Researcher: The target is UPF0235 protein ASD45_18415 from Hyphomicrobiales: MNPRPWLAVAGGVMLEVRLTPKGGRDAIDGVETLSDGRSVLKVRVRAAPREGEANEALCRLIAKSLSVALRDVALTGGATSRVKRLTISGDAPRLIAALEKLGASR

The starting nanobody, numbered sequentially along its chain, is: QVQLVETGGGLVQPGGSLRLSCTASGFYISFALMNWVRQAPGKGLEWLSGISPFRGTTSYADSVKGRFTISRDNAKNTLYLQMNSLQPDDTAVYFCARSPFRPGSGSLENFDYWGQGTQVTVSS

Folding the sequences together gives this model.
Amino acid sequence: MNPRPWLAVAGGVMLEVRLTPKGGRDAIDGVETLSDGRSVLKVRVRAAPREGEANEALCRLIAKSLSVALRDVALTGGATSRVKRLTISGDAPRLIAALEKLGASR
Amino acid sequence: QVQLVETGGGLVQPGGSLRLSCTASGFYISFALMNWVRQAPGKGLEWLSGISPFRGTTSYADSVKGRFTISRDNAKNTLYLQMNSLQPDDTAVYFCARSPFRPGSGSLENFDYWGQGTQVTVSS
């Protein structure tokens, strides 16, 4: 079984992201397995490395990419870390299908 | 470490007002779904109000709509509940809480962090 950086739960999906600020453009770069064995979705944003700006840009990009409202995206872990946990409220099967496409896009 | 600390409770006469505060540490409330919940003596938990991440869209239980106002100050990382027209049946311990997902109707089981609560007593 290949671990995924996302997990369906009651209420939606939990998602682990590695965020790179000042990455030239806002982009989702697929799935990466970290040296500790965790899987993350790689994401770049143009926003500056100041955490408030980069965190908001991340949440906006994820909301847009999953076709959910921004209010459905929360940052629940890793506010000061490059590996972050997001929670996305919504229909978990639909969100998972969208995430599978994003993780496969390279 | 995530912490939520409520203040501002106390004794108030019927018809009176109080403002509760909840100071958060360990996360930014602007990125979180934040809630007020109360527990009256001998009763279960009652969700009162929520404020969404980012734009801060508010929602209220019918029991408090028009009397209570949720707000936040992102610079102080502090959530507020303004309570007006208080009546004896508003007597309760009031909690702030974070939820990782928008709650379903009446559902509190997904809330992941809670404050210790502040007592509000409405009595003559």
């Amino acid at each position: 079984m290949n671990p995924r950086p996302w997990l369906a739960v009651a209420g939606g999906v939990m998602l682990e992201v590695r965020l790179t600020p000042k990455g030239g453009r806002d982009a989702i770069d697929g799935v990466e397995t970290l040296s500790d064995g965790r899987s993350v979705l790689k994401v770049r944003v143009r926003a500056a490395p100041r955490e408030g700006e980069a965190n908001e840009a991340l949440c906006r990009l994820i909301a847009k990419s999953l076709s959910v409202a921004l209010r459905d995206v929360a940052l629940t872990g890793g506010a000061t870390s490059r590996v972050k946990r997001l929670t996305i409220s919504g229909d978990a099967p639909r969100l998972i299908a969208a995430l599978e496409k994003l993780g496969a896009s390279r | 470490q995530v912490q939520l600390v409520e203040t501002g409770g106390g004794l108030v006469q019927p018809g009176g007002s109080l403002r509760l505060s909840c100071t958060a540490s360990g996360f930014y409330i602007s990125f979180a779904l934040m809630n007020w919940v109360r527990q009256a003596p001998g009763k279960g938990l009652e969700w009162l109000s929520g404020i969404s991440p980012f734009r801060g869209t508010t929602s209220y239980a019918d029991s408090v709509k028009g009397r209570f106002t949720i707000s936040r100050d992102n610079a102080k990382n502090t959530l507020y509940l303004q309570m007006n027209s208080l009546q004896p049946d508003d007597t309760a311990v009031y909690f702030c809480a974070r939820s990782p997902f928008r709650p379903g109707s009446g559902s509190l089981e997904n809330f992941d962090y809670w404050g210790q609560g502040t007592q509000v007593t409405v009595s003559s």

Modeller: All structures and outcomes here are computed predictions, with no experiment behind them.

Researcher: The first step swaps two binder rings. F31 in CDR1 lies against target G52, N55, E56 and L75, and F54 in CDR2 against target E56, C59 and L70. Suppose F31L and F54L go in. What happens to binding?

Modeller: It likely weakens greatly, and no reliable complex emerges. Leucine may be too small for these surfaces, though either swap could be responsible.

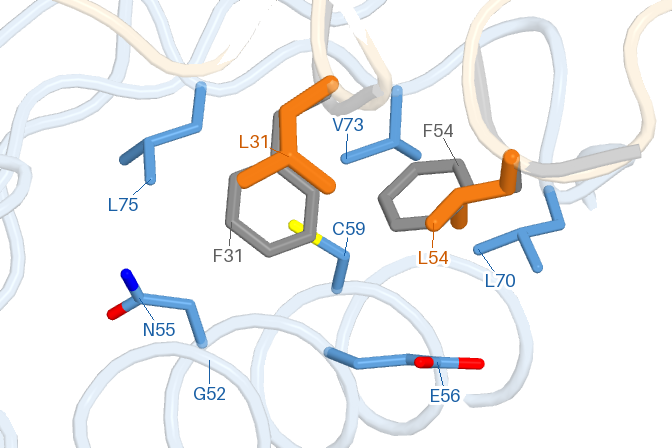
F31L and F54L overlaid on the starting pose, with old side chains gray, new ones orange and target residues, including E56 and L75, blue. Throughout, dashed lines are the polar contacts of just the one model drawn; the text goes by what most predictions agree on, which may be fewer bonds.

Researcher: Binder P53 touches target R71 and A74, while R102 in CDR3 forms a salt bridge with target D72 and a backbone hydrogen bond to S89. Is P53Q with R102P enhancing, neutral or detrimental?

Modeller: Strongly detrimental in the prediction, with the binder's placement uncertain. Proline cannot keep the salt bridge, which may contribute.

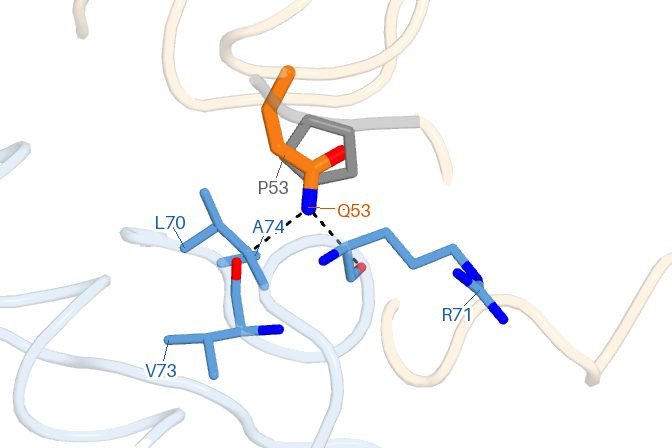
P53Q beside target L70, R71, V73 and A74.

Researcher: Binder F31 also pairs its backbone with target L75. Which binds more tightly, F31Y with R102P or the baseline, our best design so far?

Modeller: The baseline, by a wide predicted margin. The variant has no dependable pose to show which swap matters.

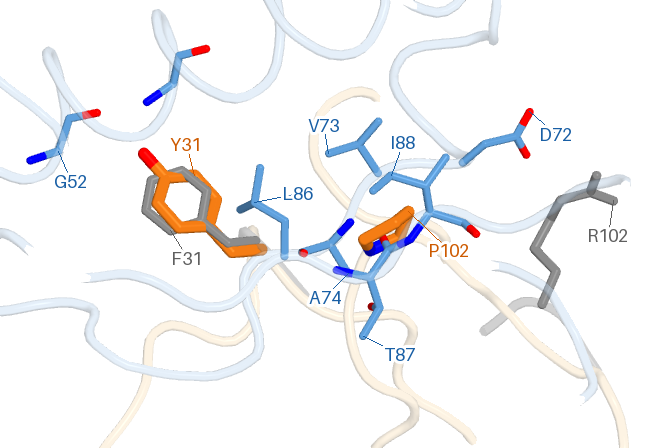
F31Y and R102P overlaid on the baseline pose near target E56, D72 and T87.

Researcher: Before I order F31Y with P53R, changing the residues against target L75 and R71, does the pair hurt binding?

Modeller: Yes, predicted binding suffers badly, and the docking is unresolved. The new arginine might repel target R71, or tyrosine's hydroxyl might fit poorly.

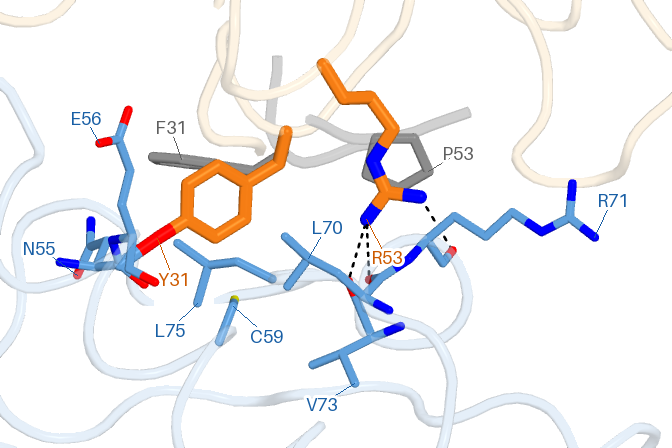
F31Y and P53R near target E56, R71 and L75.

Researcher: In CDR3, P100 touches target T87, and F101 nestles among target V9, G11, G12, V13, T87, I88 and S89. Gain, loss or no change from P100Q with F101Y?

Modeller: A large predicted loss, leaving no credible complex. Both swaps add polar groups, which can be costly to bury.

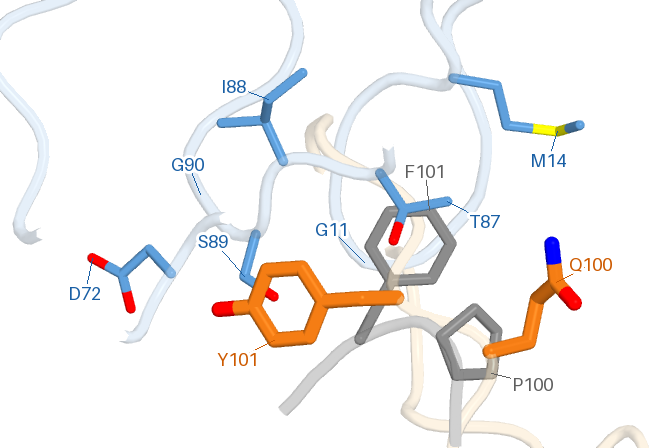
P100Q and F101Y overlaid on the baseline pose near target G11, T87 and S89.

Researcher: Should I expect F31Y with F101M, altering the rings against target L75 and I88, to leave binding intact?

Modeller: Expect a change, much for the worse. No trustworthy pose remains, but flexible methionine may be a poor substitute for a flat ring, and F31Y may contribute too.

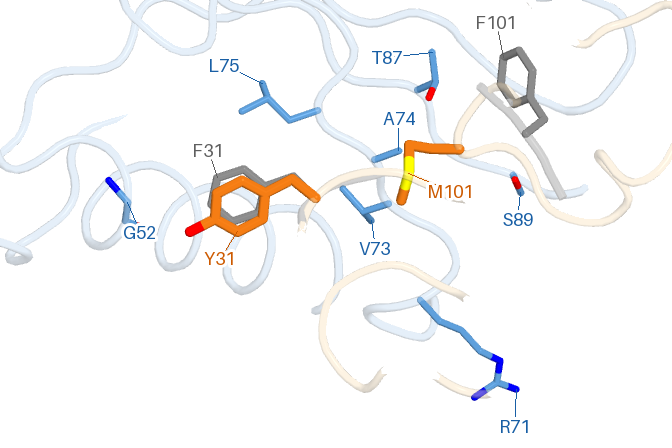
F31Y and F101M overlaid on the baseline pose near target G52, L75 and T87.

Researcher: Suppose F101Y goes in alone, in that pocket between target V9 and S89. What happens?

Modeller: Binding probably weakens sharply, with no convincing placement. Only a hydroxyl is added, suggesting the pocket lacks room or a hydrogen-bond partner for it.

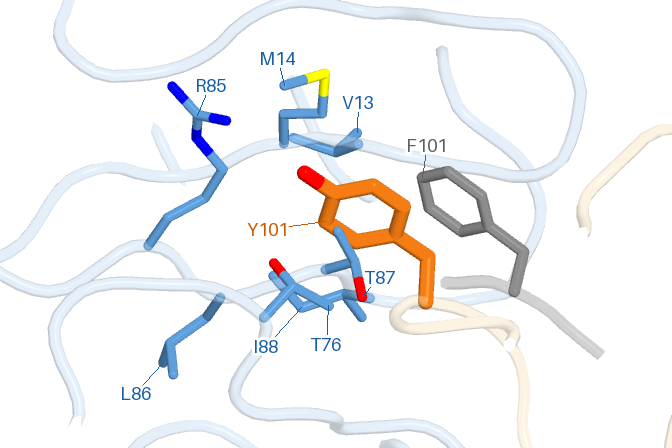
F101Y overlaid on the baseline pose near target V13, T87 and I88.

Researcher: Binder R98 in CDR3 hydrogen-bonds to the backbone of target T76. How would you classify R98D?

Modeller: As highly detrimental to predicted affinity, with the pose in doubt. Aspartate is short and negative, and presumably cannot replace arginine as a hydrogen-bond donor.

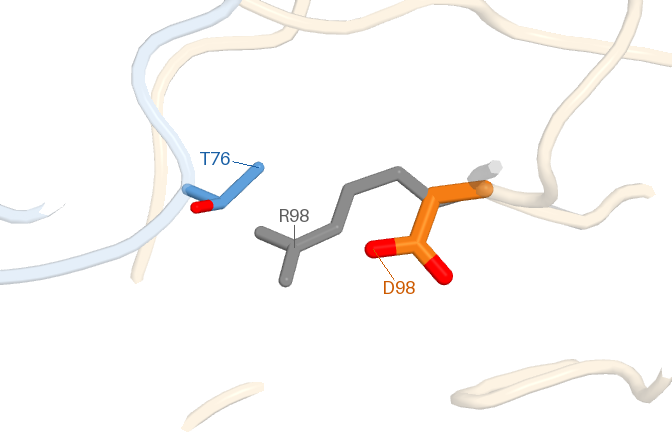
R98D overlaid on the baseline pose beside target T76.

Researcher: Binder S52 in CDR2 only grazes target R71. Which binds more tightly, S52E or the baseline?

Modeller: S52E, by a large predicted margin, so it becomes the baseline. Binder E52 and R102 now rest against target R71, while P53 loses target A74. Glutamate's reach and negative charge plausibly suit a spot where two arginines meet, although no new salt bridge is modelled.

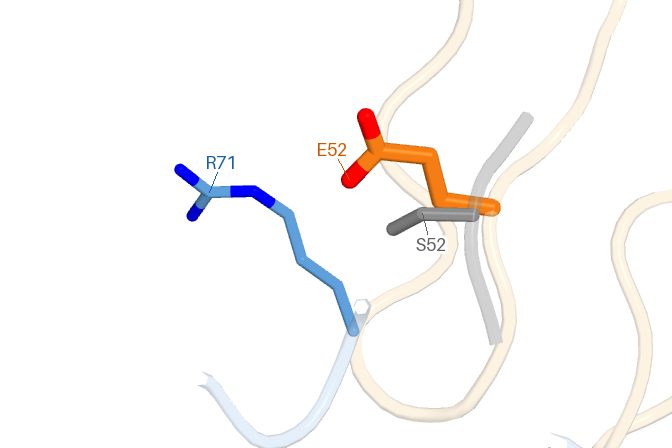
S52E beside target R71.

Researcher: The next step replaces the rings against target C59 and I88. Does F54N with F101L hurt binding?

Modeller: Yes, severely in the prediction, and no clear arrangement emerges. Removing aromatic surface from two patches probably costs too much packing.

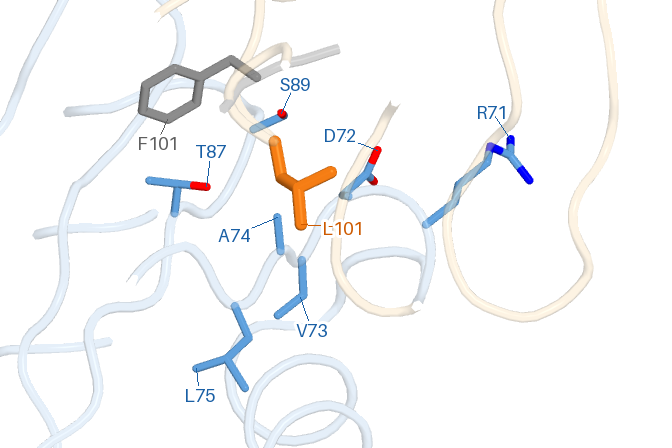
F101L overlaid on the baseline pose near target D72, T87 and S89.

Researcher: Binder R55 in CDR2 has no lasting target contact, and P100 meets target T87 through packing and a backbone hydrogen bond. Gain, loss or no change from R55E with P100L?

Modeller: A predicted gain, and both swaps join the baseline. L100 keeps those contacts and also reaches target T76, while E55 still has no steady partner. Extra packing or a more suitable overall charge could explain it, but the two aren't separated.

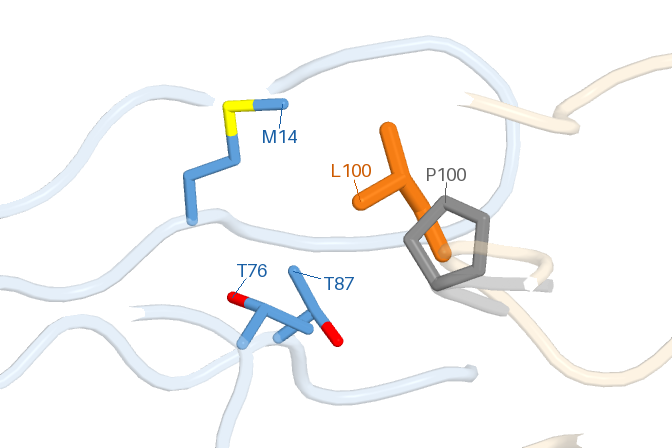
P100L among target M14, T76 and T87.

Researcher: Binder N110 in CDR3 just brushes target A10. Should I expect N110Y to leave binding intact or change it?

Modeller: Expect a change for the worse. Tyrosine lies against target A10 and hydrogen-bonds to its backbone, so the contacts don't explain the decline. N110 stays.

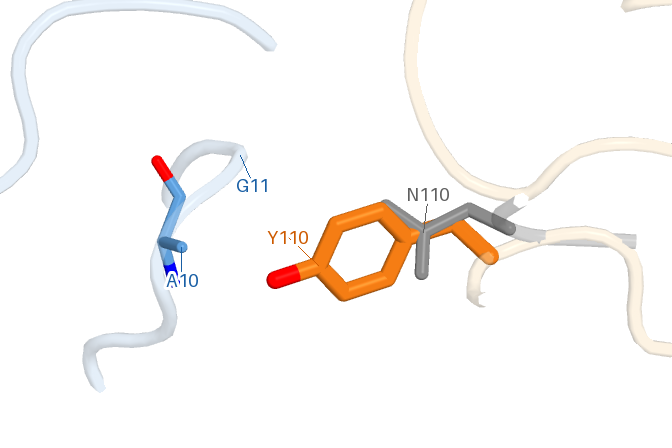
N110Y beside target A10 and G11.

Researcher: Binder R102 now contacts target R71, D72 and S89. Suppose R102P comes alone. What happens?

Modeller: Binding likely falls steeply. Proline scarcely reaches target S89, the salt bridge and backbone hydrogen bond vanish, and binder F101 loses target V13. Proline has neither a charge nor a backbone NH, which probably explains the lost bonds.

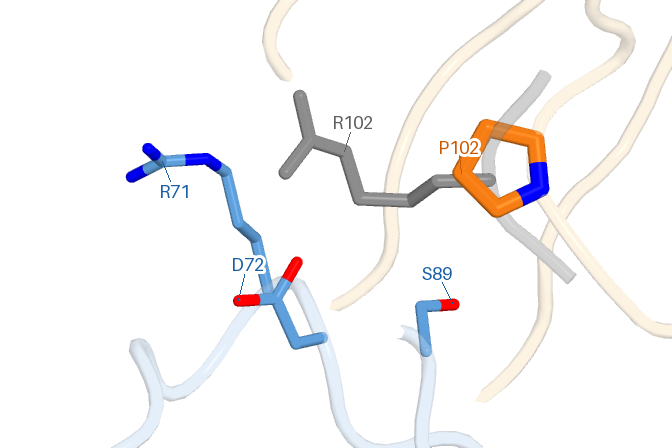
R102P near target R71, D72 and S89.

Researcher: Binder A32 in CDR1 hardly meets target A74, and G104 in CDR3 has no steady contact. Is A32I with G104A enhancing, neutral or detrimental?

Modeller: Enhancing, as modelled, and both carry forward. I32 sits against target A74 and T76, while A104 still makes no lasting contact. Isoleucine may fill spare room over that strand and alanine may stiffen the loop, so neither gets sole credit.

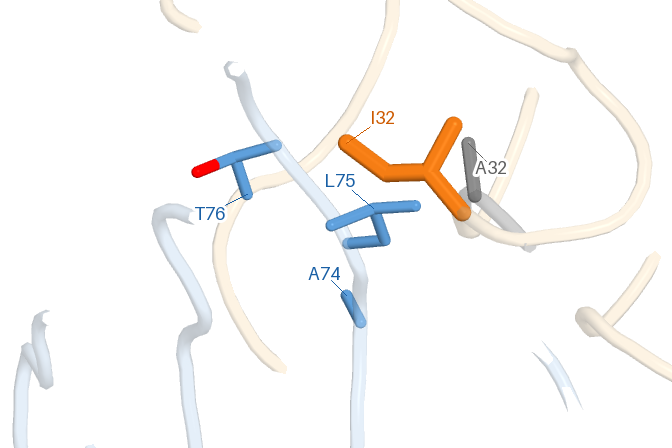
A32I beside target A74, L75 and T76.

Researcher: Binder F31 now touches target N55, E56 and L75, and F101 still occupies its pocket. Which binds more tightly, F31I with F101L or the baseline?

Modeller: The baseline is predicted to, by far, and the variant cannot be placed reliably. Both replacements are hydrophobic, which suggests that size or shape matters at one or both sites.

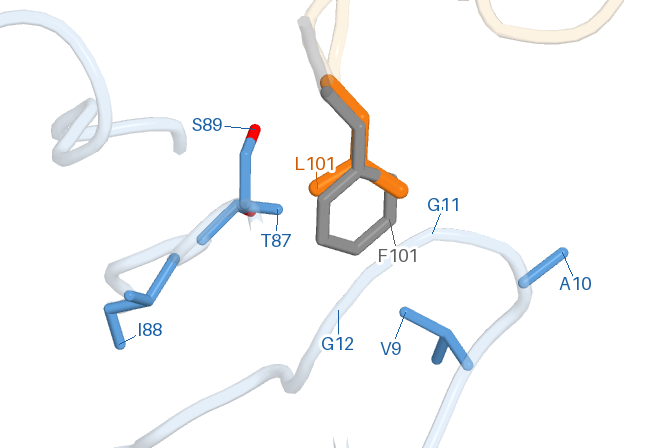
F101L among target V9, G11, I88 and S89.

Researcher: Binder R98 contacts target T76, and R102 pairs with target D72. Before I order R98N with R102Y, does it hurt?

Modeller: Yes, modelled binding suffers greatly, with no settled pose. Asparagine may fall short of the target backbone, and tyrosine cannot form the salt bridge.

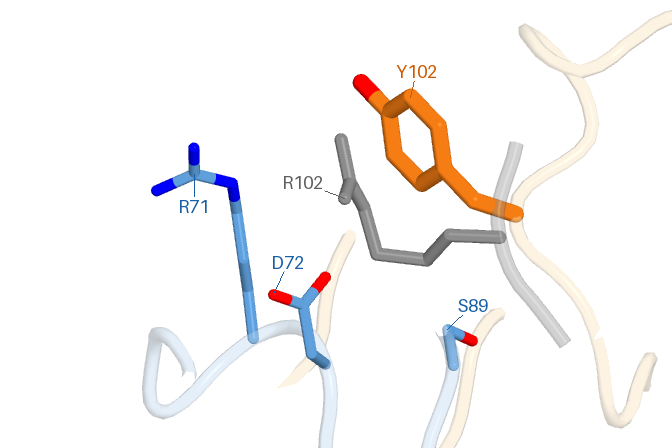
R102Y overlaid on the baseline pose near target R71, D72 and S89.

Researcher: Binder F54 covers target E56, C59 and L70, while R98 both leans on and hydrogen-bonds to target T76. Gain, loss or no change from F54L with R98K?

Modeller: A large predicted loss. L54 misses target C59, and K98 keeps the hydrogen bond but loses the packing. Binder I32, P53 and L100 lose target A74, R71 and T76 respectively, although Y28 gains target T80. Even these conservative swaps seem to shift the wider interface.

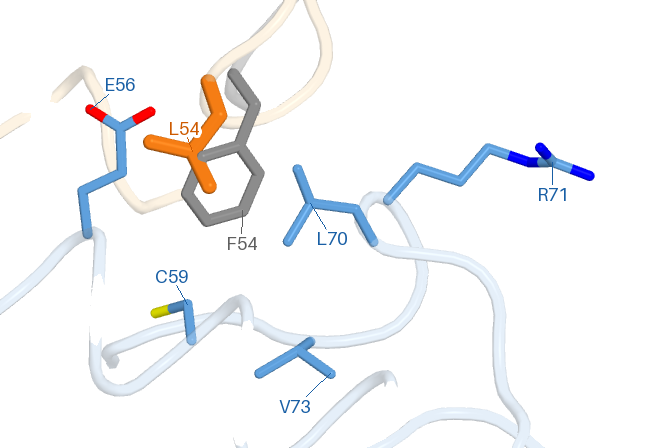
F54L near target E56, C59 and L70.

Researcher: Should I expect F31N with R102H to leave binding intact, given the old contacts with target N55, E56 and L75, and with R71, D72 and S89?

Modeller: Expect it to get much worse. Both backbone hydrogen bonds survive, but N31 loses the target helix and H102 lacks the salt bridge. Binder L100 and F101 also lose packing against target T87 and V13 respectively. Those backbone bonds apparently aren't enough alone.

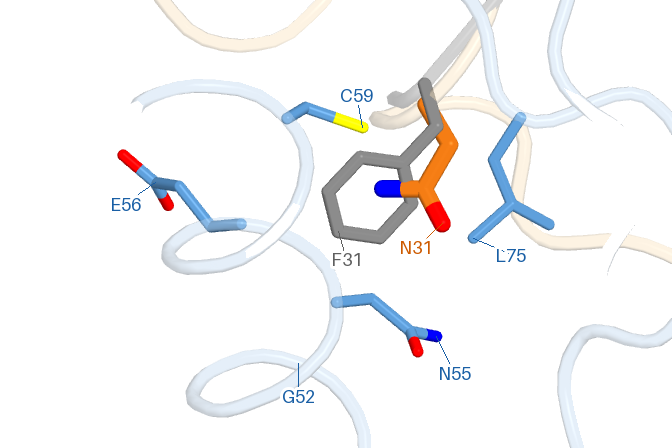
F31N near target N55, E56 and L75.

Researcher: Binder I32 rests on target A74 and T76, and P53 on target R71. Suppose I32A and P53Q go in. What happens?

Modeller: Binding probably weakens greatly. Q53 contacts target R71 and V73 and hydrogen-bonds to their backbones, but A32 only skims target L75. Binder Y28 loses its hydrogen bond to target E51, and F101 and R102 lose packing against target V13 and R71 respectively. The new bonds seemingly cannot repay the lost packing or proline's rigidity.

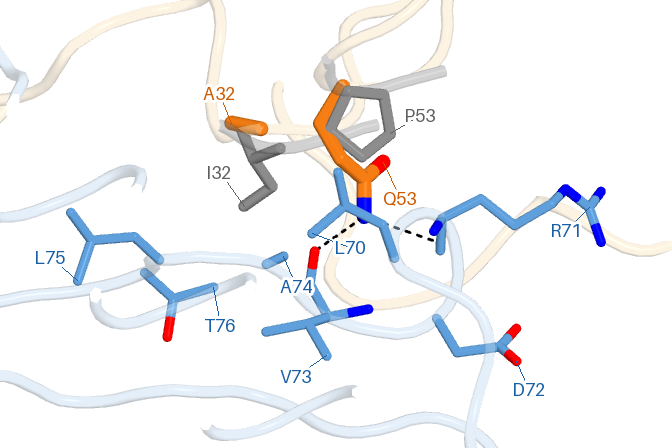
I32A and P53Q near target R71, V73, A74 and T76.

Researcher: Which design comes out best overall?

Modeller: The one carrying A32I, S52E, R55E, P100L and G104A. It has a confidently modelled interface and is predicted to bind far better than the start: QVQLVETGGGLVQPGGSLRLSCTASGFYISFILMNWVRQAPGKGLEWLSGIEPFEGTTSYADSVKGRFTISRDNAKNTLYLQMNSLQPDDTAVYFCARSLFRPASGSLENFDYWGQGTQVTVSS

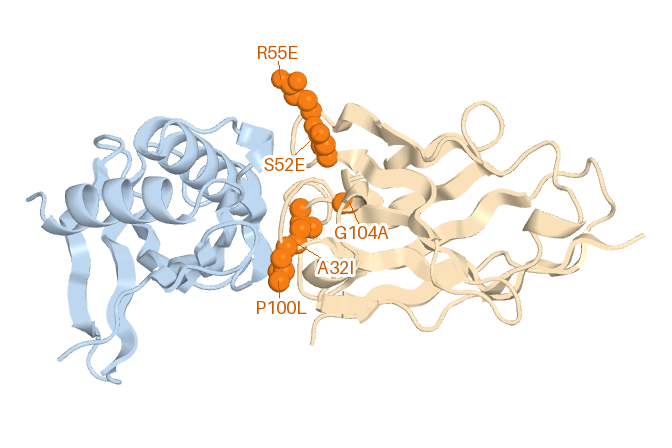
The final complex, with the target pale blue, the binder pale orange and side chains that differ from the start as orange spheres.

Researcher: What does this target want from a binder?

Modeller: The predictions favor phenylalanine at binder positions 31 and 54, against the target helix around E56, and at 101, in the pocket by target V13 and I88. Only 101 has a lone swap supporting that choice. They also favor arginine at binder 98 for the target T76 backbone, and at 102 for target D72.

Around those anchors, they favor glutamate at binder 52 and proline at 53 beside target R71, and larger hydrophobic side chains at 32 and 100 around target T76. Of these, only the glutamate's benefit is isolated.

They argue against a hydroxyl on binder F101, aspartate at 98, proline at 102, tyrosine at 110 and smaller replacements for the rings. An added hydrogen bond does not by itself mean better predicted binding.